Mutating an antibody Fv against the PpiC domain of PrsA

The starting design is an antibody Fv, made of heavy chain (HC) and light chain (LC) variable domains, set against the PpiC domain of the foldase PrsA from Clostridium botulinum. All structures and binding effects described here are computed rather than measured.

Target sequence: PNTMNVSHILVKTEDEAKKVKKRLDAKEDFAKVAKEVSQDGSKDKGGLLGDISYSDSNLDPTFLKAAIALKEGAISNPVHTQFGYHIIKINS

Starting design: VH: QVQLVQSGAEVKKPGASVKVSCKAFGYTFTDYVIHWVRQAPGQGLEWVGWIGNFGDVTRYAQKFQGRVTMTRDTSISTAYMELSRLRSDDTAVYYCARHEYLTITGLDSWGQGTMVTVSS VL: DIQMTQSPSSVSASVGDRVTIACQASQYISNYLNWYQQRPGKAPQLLIYKASSLQSGVPSRFSGSGSGTDFTLTINSLQPEDFATYYCQQTYNEPWTFGGGTKLEIK

In silico complex, binder last:
Amino acid sequence: PNTMNVSHILVKTEDEAKKVKKRLDAKEDFAKVAKEVSQDGSKDKGGLLGDISYSDSNLDPTFLKAAIALKEGAISNPVHTQFGYHIIKINS
Amino acid sequence: QVQLVQSGAEVKKPGASVKVSCKAFGYTFTDYVIHWVRQAPGQGLEWVGWIGNFGDVTRYAQKFQGRVTMTRDTSISTAYMELSRLRSDDTAVYYCARHEYLTITGLDSWGQGTMVTVSS
Amino acid sequence: DIQMTQSPSSVSASVGDRVTIACQASQYISNYLNWYQQRPGKAPQLLIYKASSLQSGVPSRFSGSGSGTDFTLTINSLQPEDFATYYCQQTYNEPWTFGGGTKLEIK
């Protein structure tokens, strides 16, 4: 398919993002962590953003590049965009 | 149709605070980040900062850090910018403008501007 | 902070002319560059985003080019409504700085 299903957690600082990554590497539930700490509206849906096109030319290219590089189920290191620091997960 | 409508002009004394509102119409408010940009009389545009699409994240230009607070109320589709400890060089038109979340598109709709005059 | 230098600061031209406006960033900004038009007494309006993408509803006589540090806005066959001030803006790093503007005046 030409899309991927993406979740993320948005925080203000790199240090916060590193803490999130450590919790997720320790196998805490992604949705639970997102609901607890994410500063994005998707937090209420466990960080779910939904289907995103691999070729979206208007999406932040740093975010998109990081998402494309992940295998299904994988969780990114902190990704810095103009919106803050993201921890990205590819659901499918 | 998309529209951002700002509150009316303000005249303030040095040391006071001002709070400007920006009400959104014609689109899904929470799909967009709100930026604030100011323009002193006869001068160019200066970015003040932005508030995230749900209000949880703010970013301010360093020169305004500690004096500006941006908020938004999604229930009434309105964003706010409050600037404190005003001084004469804060005299400017203050614009709100929208930016589609997670994209690198530009500020594709602007409010009409709010003149803030700071005089002793 | 990334400094955005526009040139020229003003230009006089006639209806029907072709005008180019330059914008230079003090450091690499990829294609994170927007162009805005501001008519006297009005709010700015987006013309170009991502250096060369034309905003919906903007006439095709406007075009943008460049990447990295050097960018150009071109207006072909000027119309009376094009006499305004033009600003570039980088969105690569905070603060999201604007160029100083280029005022386009009728000759």

Numbering runs sequentially along each chain, and antibody residues carry an HC or LC label. In the starting complex, CDR-H3 pairs its backbone with the target's: HC Leu102 hydrogen-bonds to target Asp60, and HC Ile104 to target Asn58. HC Val33, Trp50, His99 and Tyr101 gather around target Phe83, while CDR-H2 lies along target Gln39 to Gly41. The LC reaches target Ser57, Asn58, Pro61 and Gln82. Each mutant is made from the running best, initially this design, and only improvements are carried forward.

1. The mutation is HC Phe54 to Leu, replacing a CDR-H2 ring that rests on target Asp40 and Gly41. This mutant is predicted to be a weaker binder than the running best. No reliable pose emerges, so contacts cannot explain the loss.

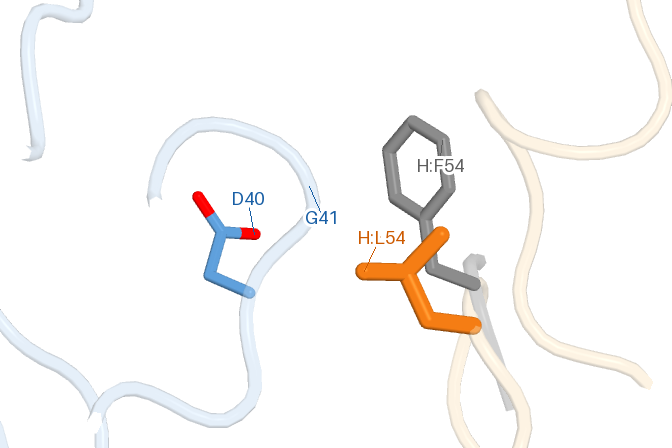
HC Phe54 to Leu beside target Asp40 and Gly41, with the old side chain gray, the new one orange and target residues blue. The close-ups each come from a single predicted structure, whose polar contacts are dashed; some don't hold up in repeat predictions, and the text doesn't count them.

2. HC Thr58 to Gln is paired with HC His99 to Tyr. The threonine, in CDR-H2, grazes target Lys12, and the histidine, in CDR-H3, lies against target Phe83. In simulations, the mutant is predicted to bind far less favorably than the running best. Its placement is uncertain, and neither mutation can be blamed alone.

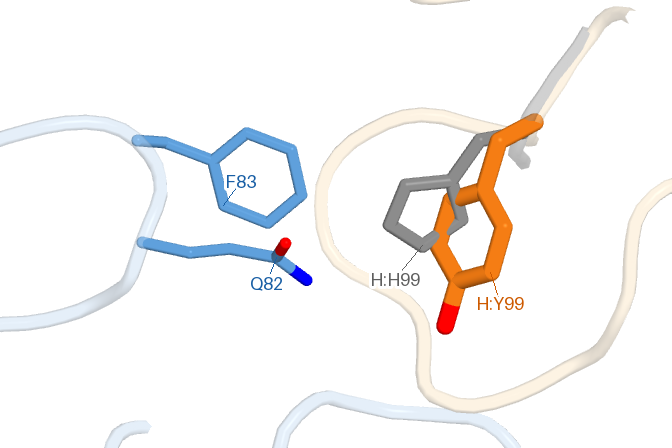
HC His99 to Tyr, with target Gln82 and Phe83.

3. HC Phe54 to Tyr adds a hydroxyl to the ring lying over target Asp40 and Gly41. The Fv is expected to hold on about as tightly as the running best does. The tyrosine keeps the contact with target Gly41, and its hydroxyl finds no evident partner, which may be why it offers no advantage.

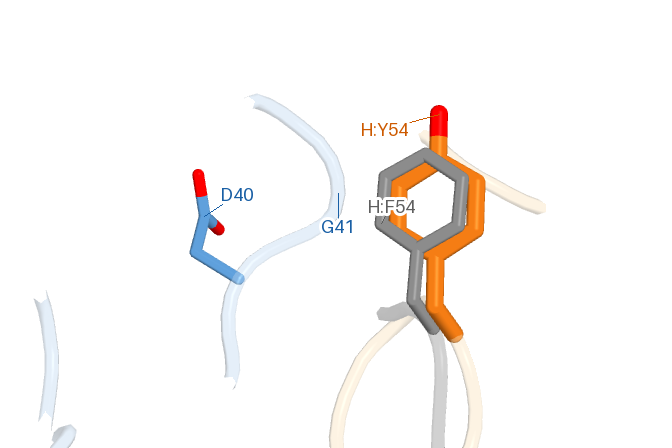
HC Phe54 to Tyr, with target Asp40 and Gly41.

4. HC Asp56 to Thr and HC Arg59 to Thr remove opposite charges from CDR-H2. The aspartate leans on target Gln39, and the arginine brushes target Lys12 and Gly84. According to the prediction, the Fv is no better or worse at holding the target. HC Thr56 hydrogen-bonds to the backbone and side chain of target Gln39, while HC Thr59 makes no lasting contact. The new bonds may merely replace bonds to water.

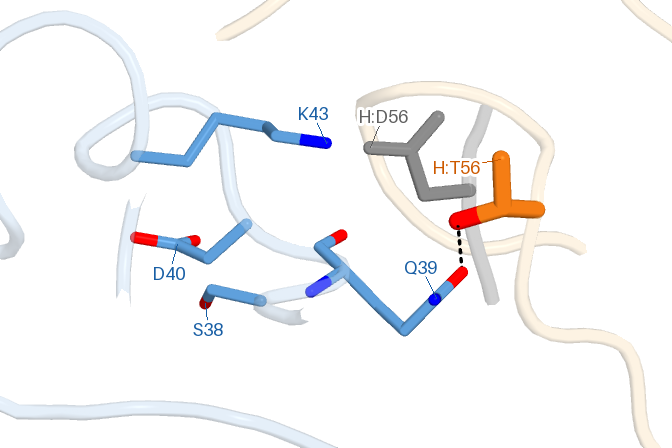
HC Asp56 to Thr, with target Ser38, Gln39, Asp40 and Lys43.

5. HC Phe54 to Ser takes the ring off target Asp40 and Gly41, and HC Thr58 to Trp enlarges a residue just within reach of target Lys12. As modeled, the pair appears to leave binding unaffected. Both new residues only skim the target, while HC Arg59 settles against target Lys12. The ring at HC 54 therefore seems dispensable, at least in this combination.

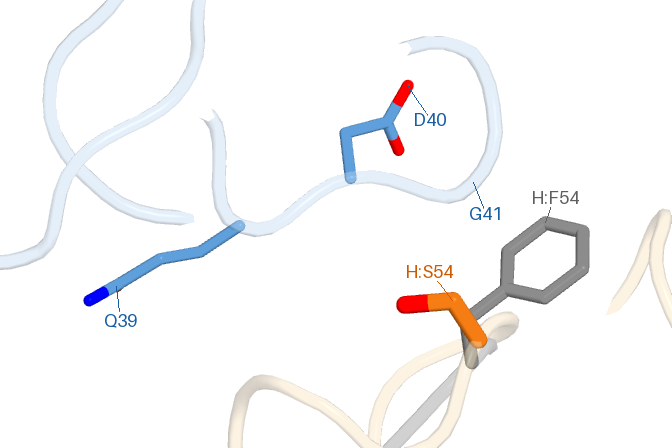
HC Phe54 to Ser, with target Gln39, Asp40 and Gly41.

6. HC Val57 to Asn, in CDR-H2, and HC His99 to Phe replace residues touching target Gln39 and Phe83, respectively. The mutant is predicted to bind as effectively as the running best. Its pose differs, however: HC Asn57 hydrogen-bonds to target His80 and the backbone of target Thr81 and Gln82, and HC Phe99 meets target Gln82. The tie thus says little about how either residue suits the original pose.

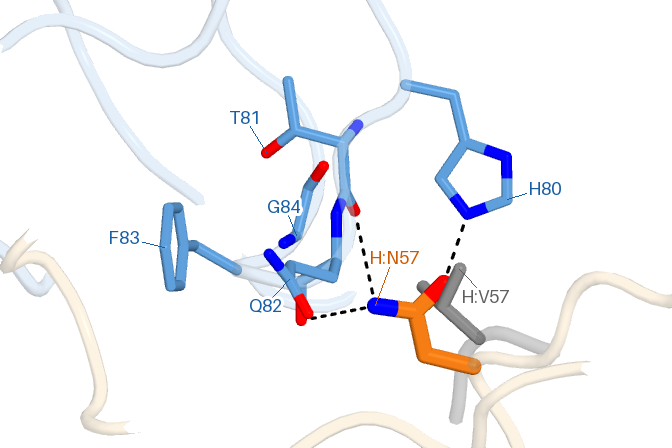
HC Val57 to Asn near target His80 through Gly84, with the old binder laid onto the new pose.

7. HC Val57 to Phe enlarges the side chain resting on target Gln39. In simulations, this mutant is predicted to bind more favorably, and it becomes the running best. The ring keeps that contact and also reaches target Leu10, probably covering nonpolar surface that valine is too short to bury.

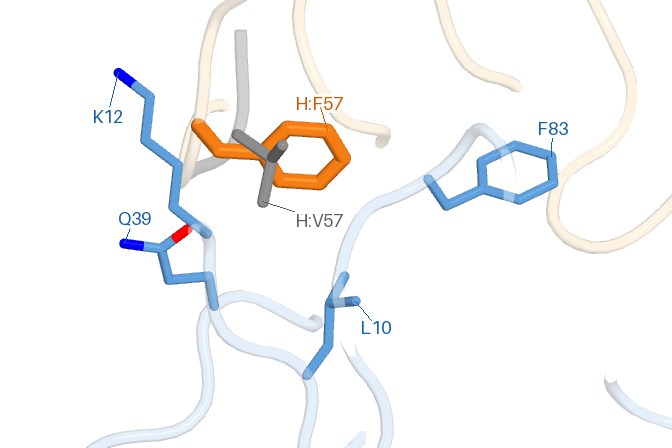
HC Val57 to Phe, with target Leu10, Lys12, Gln39 and Phe83.

8. LC Glu94 to Leu changes a CDR-L3 residue that only grazes target Gln82. The Fv is predicted to hold on more tightly than the running best, so the mutation is kept. Leucine makes equally little contact, but HC Phe57 and Leu102 now both meet target Phe83. The benefit may come from this resettling or from removing a charge at the interface's edge.

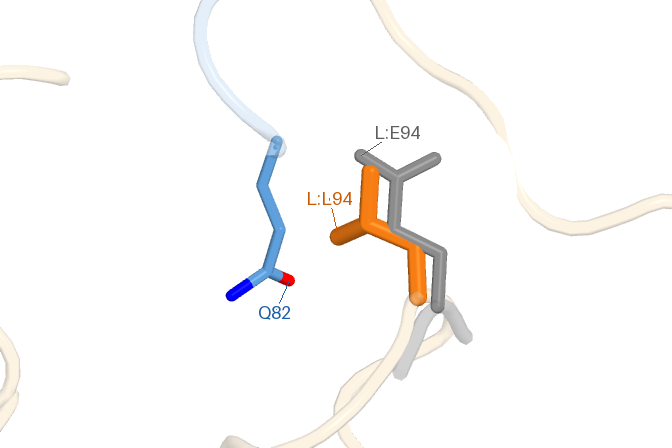
LC Glu94 to Leu near target Gln82, with the old binder laid onto the new pose.

9. HC Asn53 to Pro and HC Phe54 to Gly remove a hydrogen bond to target Asp40 and the ring over target Asp40 and Gly41. The prediction makes this mutant no better or worse than the running best. Both new CDR-H2 residues engage target Gly41 backbone to backbone, but HC Phe57 leaves target Leu10, so gains and losses may cancel.

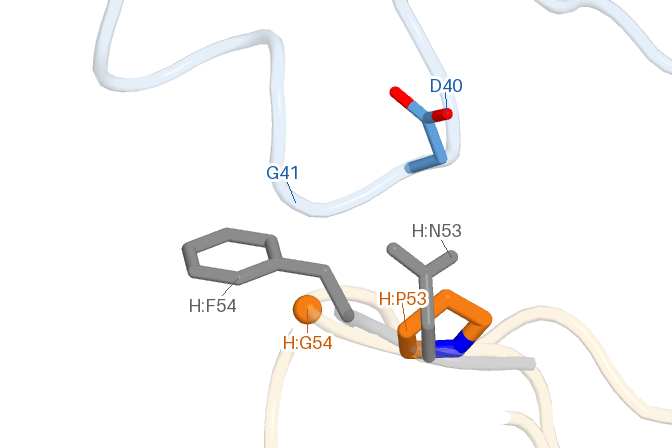
HC Asn53 to Pro and HC Phe54 to Gly near target Asp40 and Gly41, with the old binder laid onto the new pose.

10. LC Tyr92 to Leu and LC Leu94 to Ser alter CDR-L3 residues that lightly touch target Gln82. As modeled, they appear to impair binding. Both new residues hydrogen-bond to that glutamine through their backbones, while HC Phe57 loses target Phe83. Giving up LC Leu94 may contribute, although the pairing leaves this open.

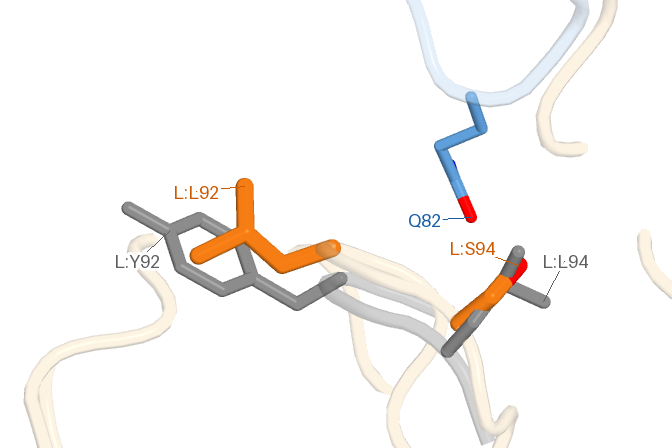
LC Tyr92 to Leu and LC Leu94 to Ser, with target Gln82.

11. HC Gly52 to Ile is combined with HC Asn53 to Pro in CDR-H2. The glycine has no stable contact, and the asparagine hydrogen-bonds to target Asp40. This mutant is predicted to be a far stronger binder and becomes the running best. HC Ile52 now presses against target Phe83, as does HC Ile104, while the proline makes no lasting contact. Isoleucine plausibly fills a gap while proline stiffens the loop, but their shares cannot be separated.

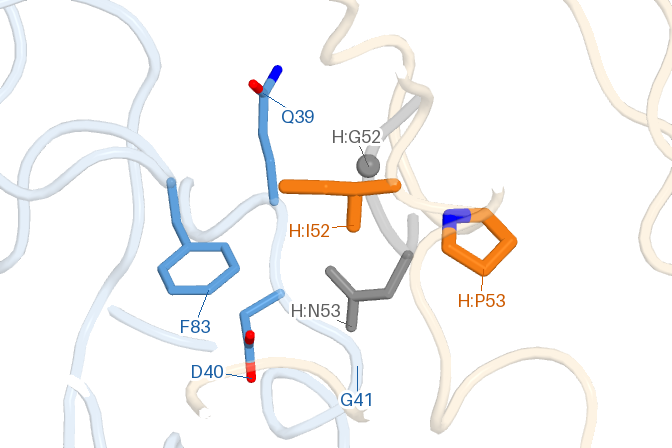
HC Gly52 to Ile and HC Asn53 to Pro, with target Gln39, Asp40, Gly41 and Phe83.

12. LC Tyr32 to Ile replaces a CDR-L1 ring lying on target Pro61, and LC Lys50 to Leu replaces a CDR-L2 residue hydrogen-bonded to target Asn58 and the backbone of target Ser57. In simulations, the mutant is computed to bind far less favorably than the running best. Isoleucine hardly reaches the proline, and leucine touches the lysine's partners without bonding to them. Losing the ring, the amine or both likely explains the drop.

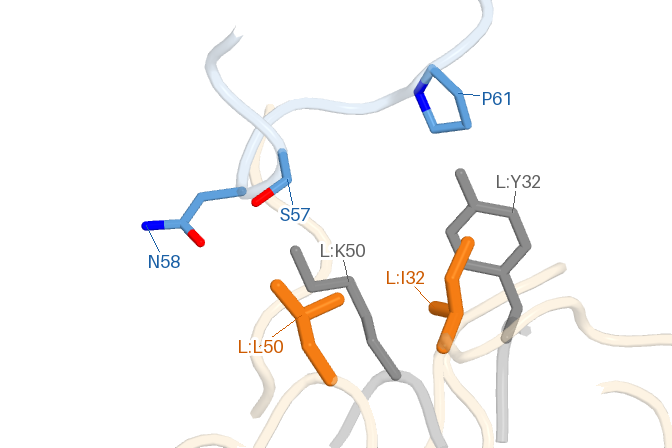
LC Tyr32 to Ile and LC Lys50 to Leu, with target Ser57, Asn58 and Pro61.

13. LC Thr91 to Asn changes a CDR-L3 residue whose backbone hydrogen-bonds to target Gln82. The modeled Fv probably holds on more loosely than the running best does. The backbone bond survives, but HC Phe57 loses target Leu10, Val11 and Gln39, suggesting that any cost is indirect.

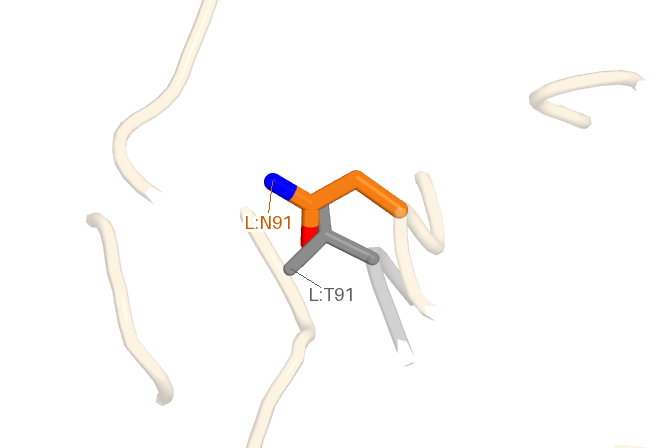
LC Thr91 to Asn, with no target residue close enough to be drawn.

14. LC Tyr49 to Asn changes a framework residue that skims target Asn58, and LC Trp96 to His changes a CDR-L3 residue hydrogen-bonded to target Gln82. According to the prediction, the pair makes the Fv worse at holding the target. Both contacts persist, but HC His99 parts from target Phe83. The larger aromatics may help by supporting the neighboring loops.

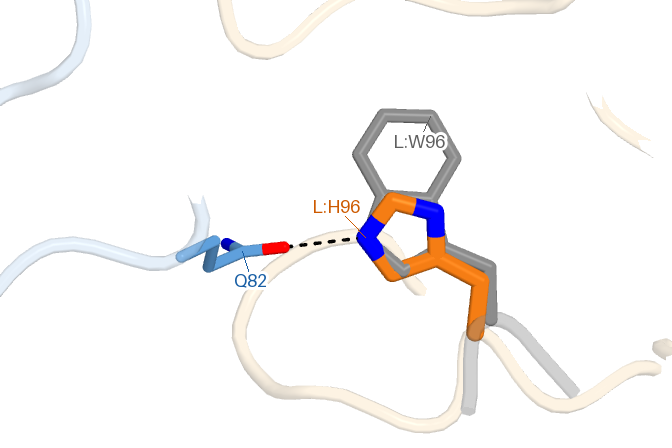
LC Trp96 to His, with target Gln82.

15. HC Phe57 to Asn is paired with HC His99 to Phe. In the running best, HC Phe57 spans target Leu10, Val11, Lys12, Gln39 and Phe83, the last of which HC His99 also touches. As modeled, the pair appears to impair binding severely. HC Asn57 hydrogen-bonds to target Gln39 but loses the nonpolar partners, and HC Phe99 scarcely reaches target Phe83. The same residues are neutral in mutant 6, perhaps because there is less packing to lose there and the pose changes.

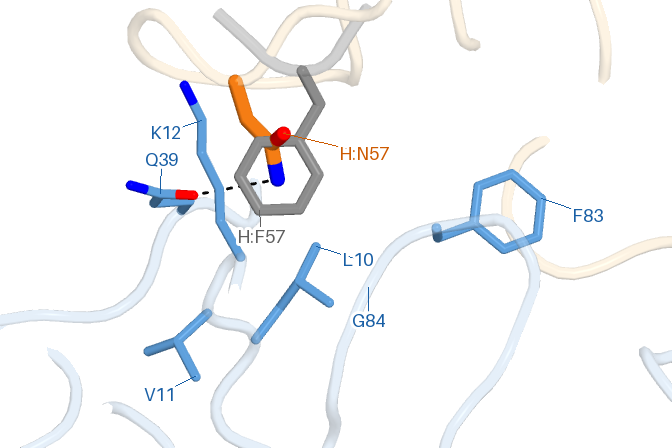
HC Phe57 to Asn, with target Leu10, Val11, Lys12, Gln39 and Phe83.

16. HC Phe54 to Gly removes the ring from target Asp40 and Gly41, and LC Thr91 to Asn changes a residue whose backbone bonds to target Gln82. The mutant is predicted to be a stronger binder and becomes the running best. Glycine makes only glancing contact, but HC Pro53 gains a backbone hydrogen bond with target Gly41, and LC Asn91 keeps the bond to target Gln82. Since the LC mutation alone is probably unfavorable, glycine may supply the gain by letting CDR-H2 approach the target, or the two may act together.

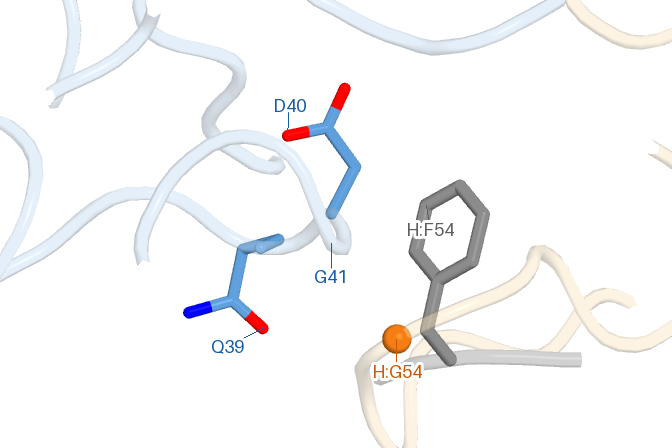
HC Phe54 to Gly, with target Gln39, Asp40 and Gly41.

17. HC Leu102 to Met changes a CDR-H3 residue that nestles against target Leu49 and Phe83 and pairs its backbone with target Asp60. From the simulations, the mutant is expected to bind slightly less favorably than the running best. Methionine keeps the backbone bond but contacts target Phe63 and His86 instead. Its longer chain may nudge the Fv, since HC Pro53 loses its bond to target Gly41 and HC Phe57 leaves target Leu10 and Gln39.

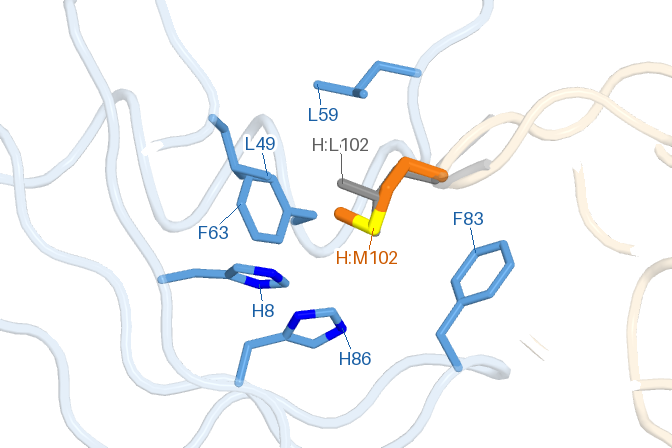
HC Leu102 to Met, with target Leu49, Phe63, Phe83 and His86.

The best design overall is mutant 16, predicted to bind far better than the start, with a confidently modeled interface. It carries HC Gly52 to Ile, Asn53 to Pro, Phe54 to Gly and Val57 to Phe, together with LC Thr91 to Asn and Glu94 to Leu.

Final design: VH: QVQLVQSGAEVKKPGASVKVSCKAFGYTFTDYVIHWVRQAPGQGLEWVGWIIPGGDFTRYAQKFQGRVTMTRDTSISTAYMELSRLRSDDTAVYYCARHEYLTITGLDSWGQGTMVTVSS VL: DIQMTQSPSSVSASVGDRVTIACQASQYISNYLNWYQQRPGKAPQLLIYKASSLQSGVPSRFSGSGSGTDFTLTINSLQPEDFATYYCQQNYNLPWTFGGGTKLEIK

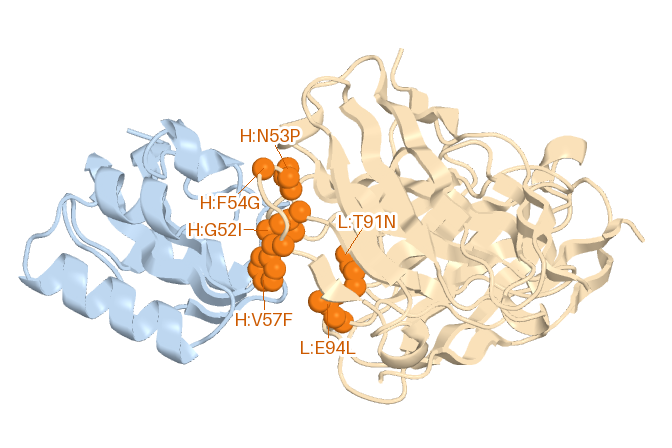
The final complex, with the target pale blue, the binder pale orange and side chains that differ from the start as orange spheres.

Against this target, the predictions favor nonpolar cover for target Leu10 and Phe83, bordered by hydrogen bonds. In the final design, HC Ile52 and the aromatic HC Phe57 cover the leucine, while HC Trp50, His99, Tyr101 and Leu102 surround the phenylalanine. Leucine is slightly preferred to methionine at HC 102. Backbone bonds tie CDR-H3 to target Asn58 and Asp60, and CDR-H2 to target Gly41, where HC Pro53 and Gly54 are favored in the company of HC Ile52 and LC Asn91. On the LC, the predictions favor keeping the ring of LC Tyr32 on target Pro61, the hydrogen-bond donor LC Lys50 at target Ser57 and Asn58, and large aromatics at LC 49 and 96, though these were changed only in pairs. They also prefer leucine to glutamate at LC 94.

The predictions discourage trading nonpolar contact for extra hydrogen bonds, which repeatedly appear without any gain, and give no support to a larger ring at HC 99. Each mutation is best judged in its setting, because a residue that brings nothing in one combination can be part of an improvement in another.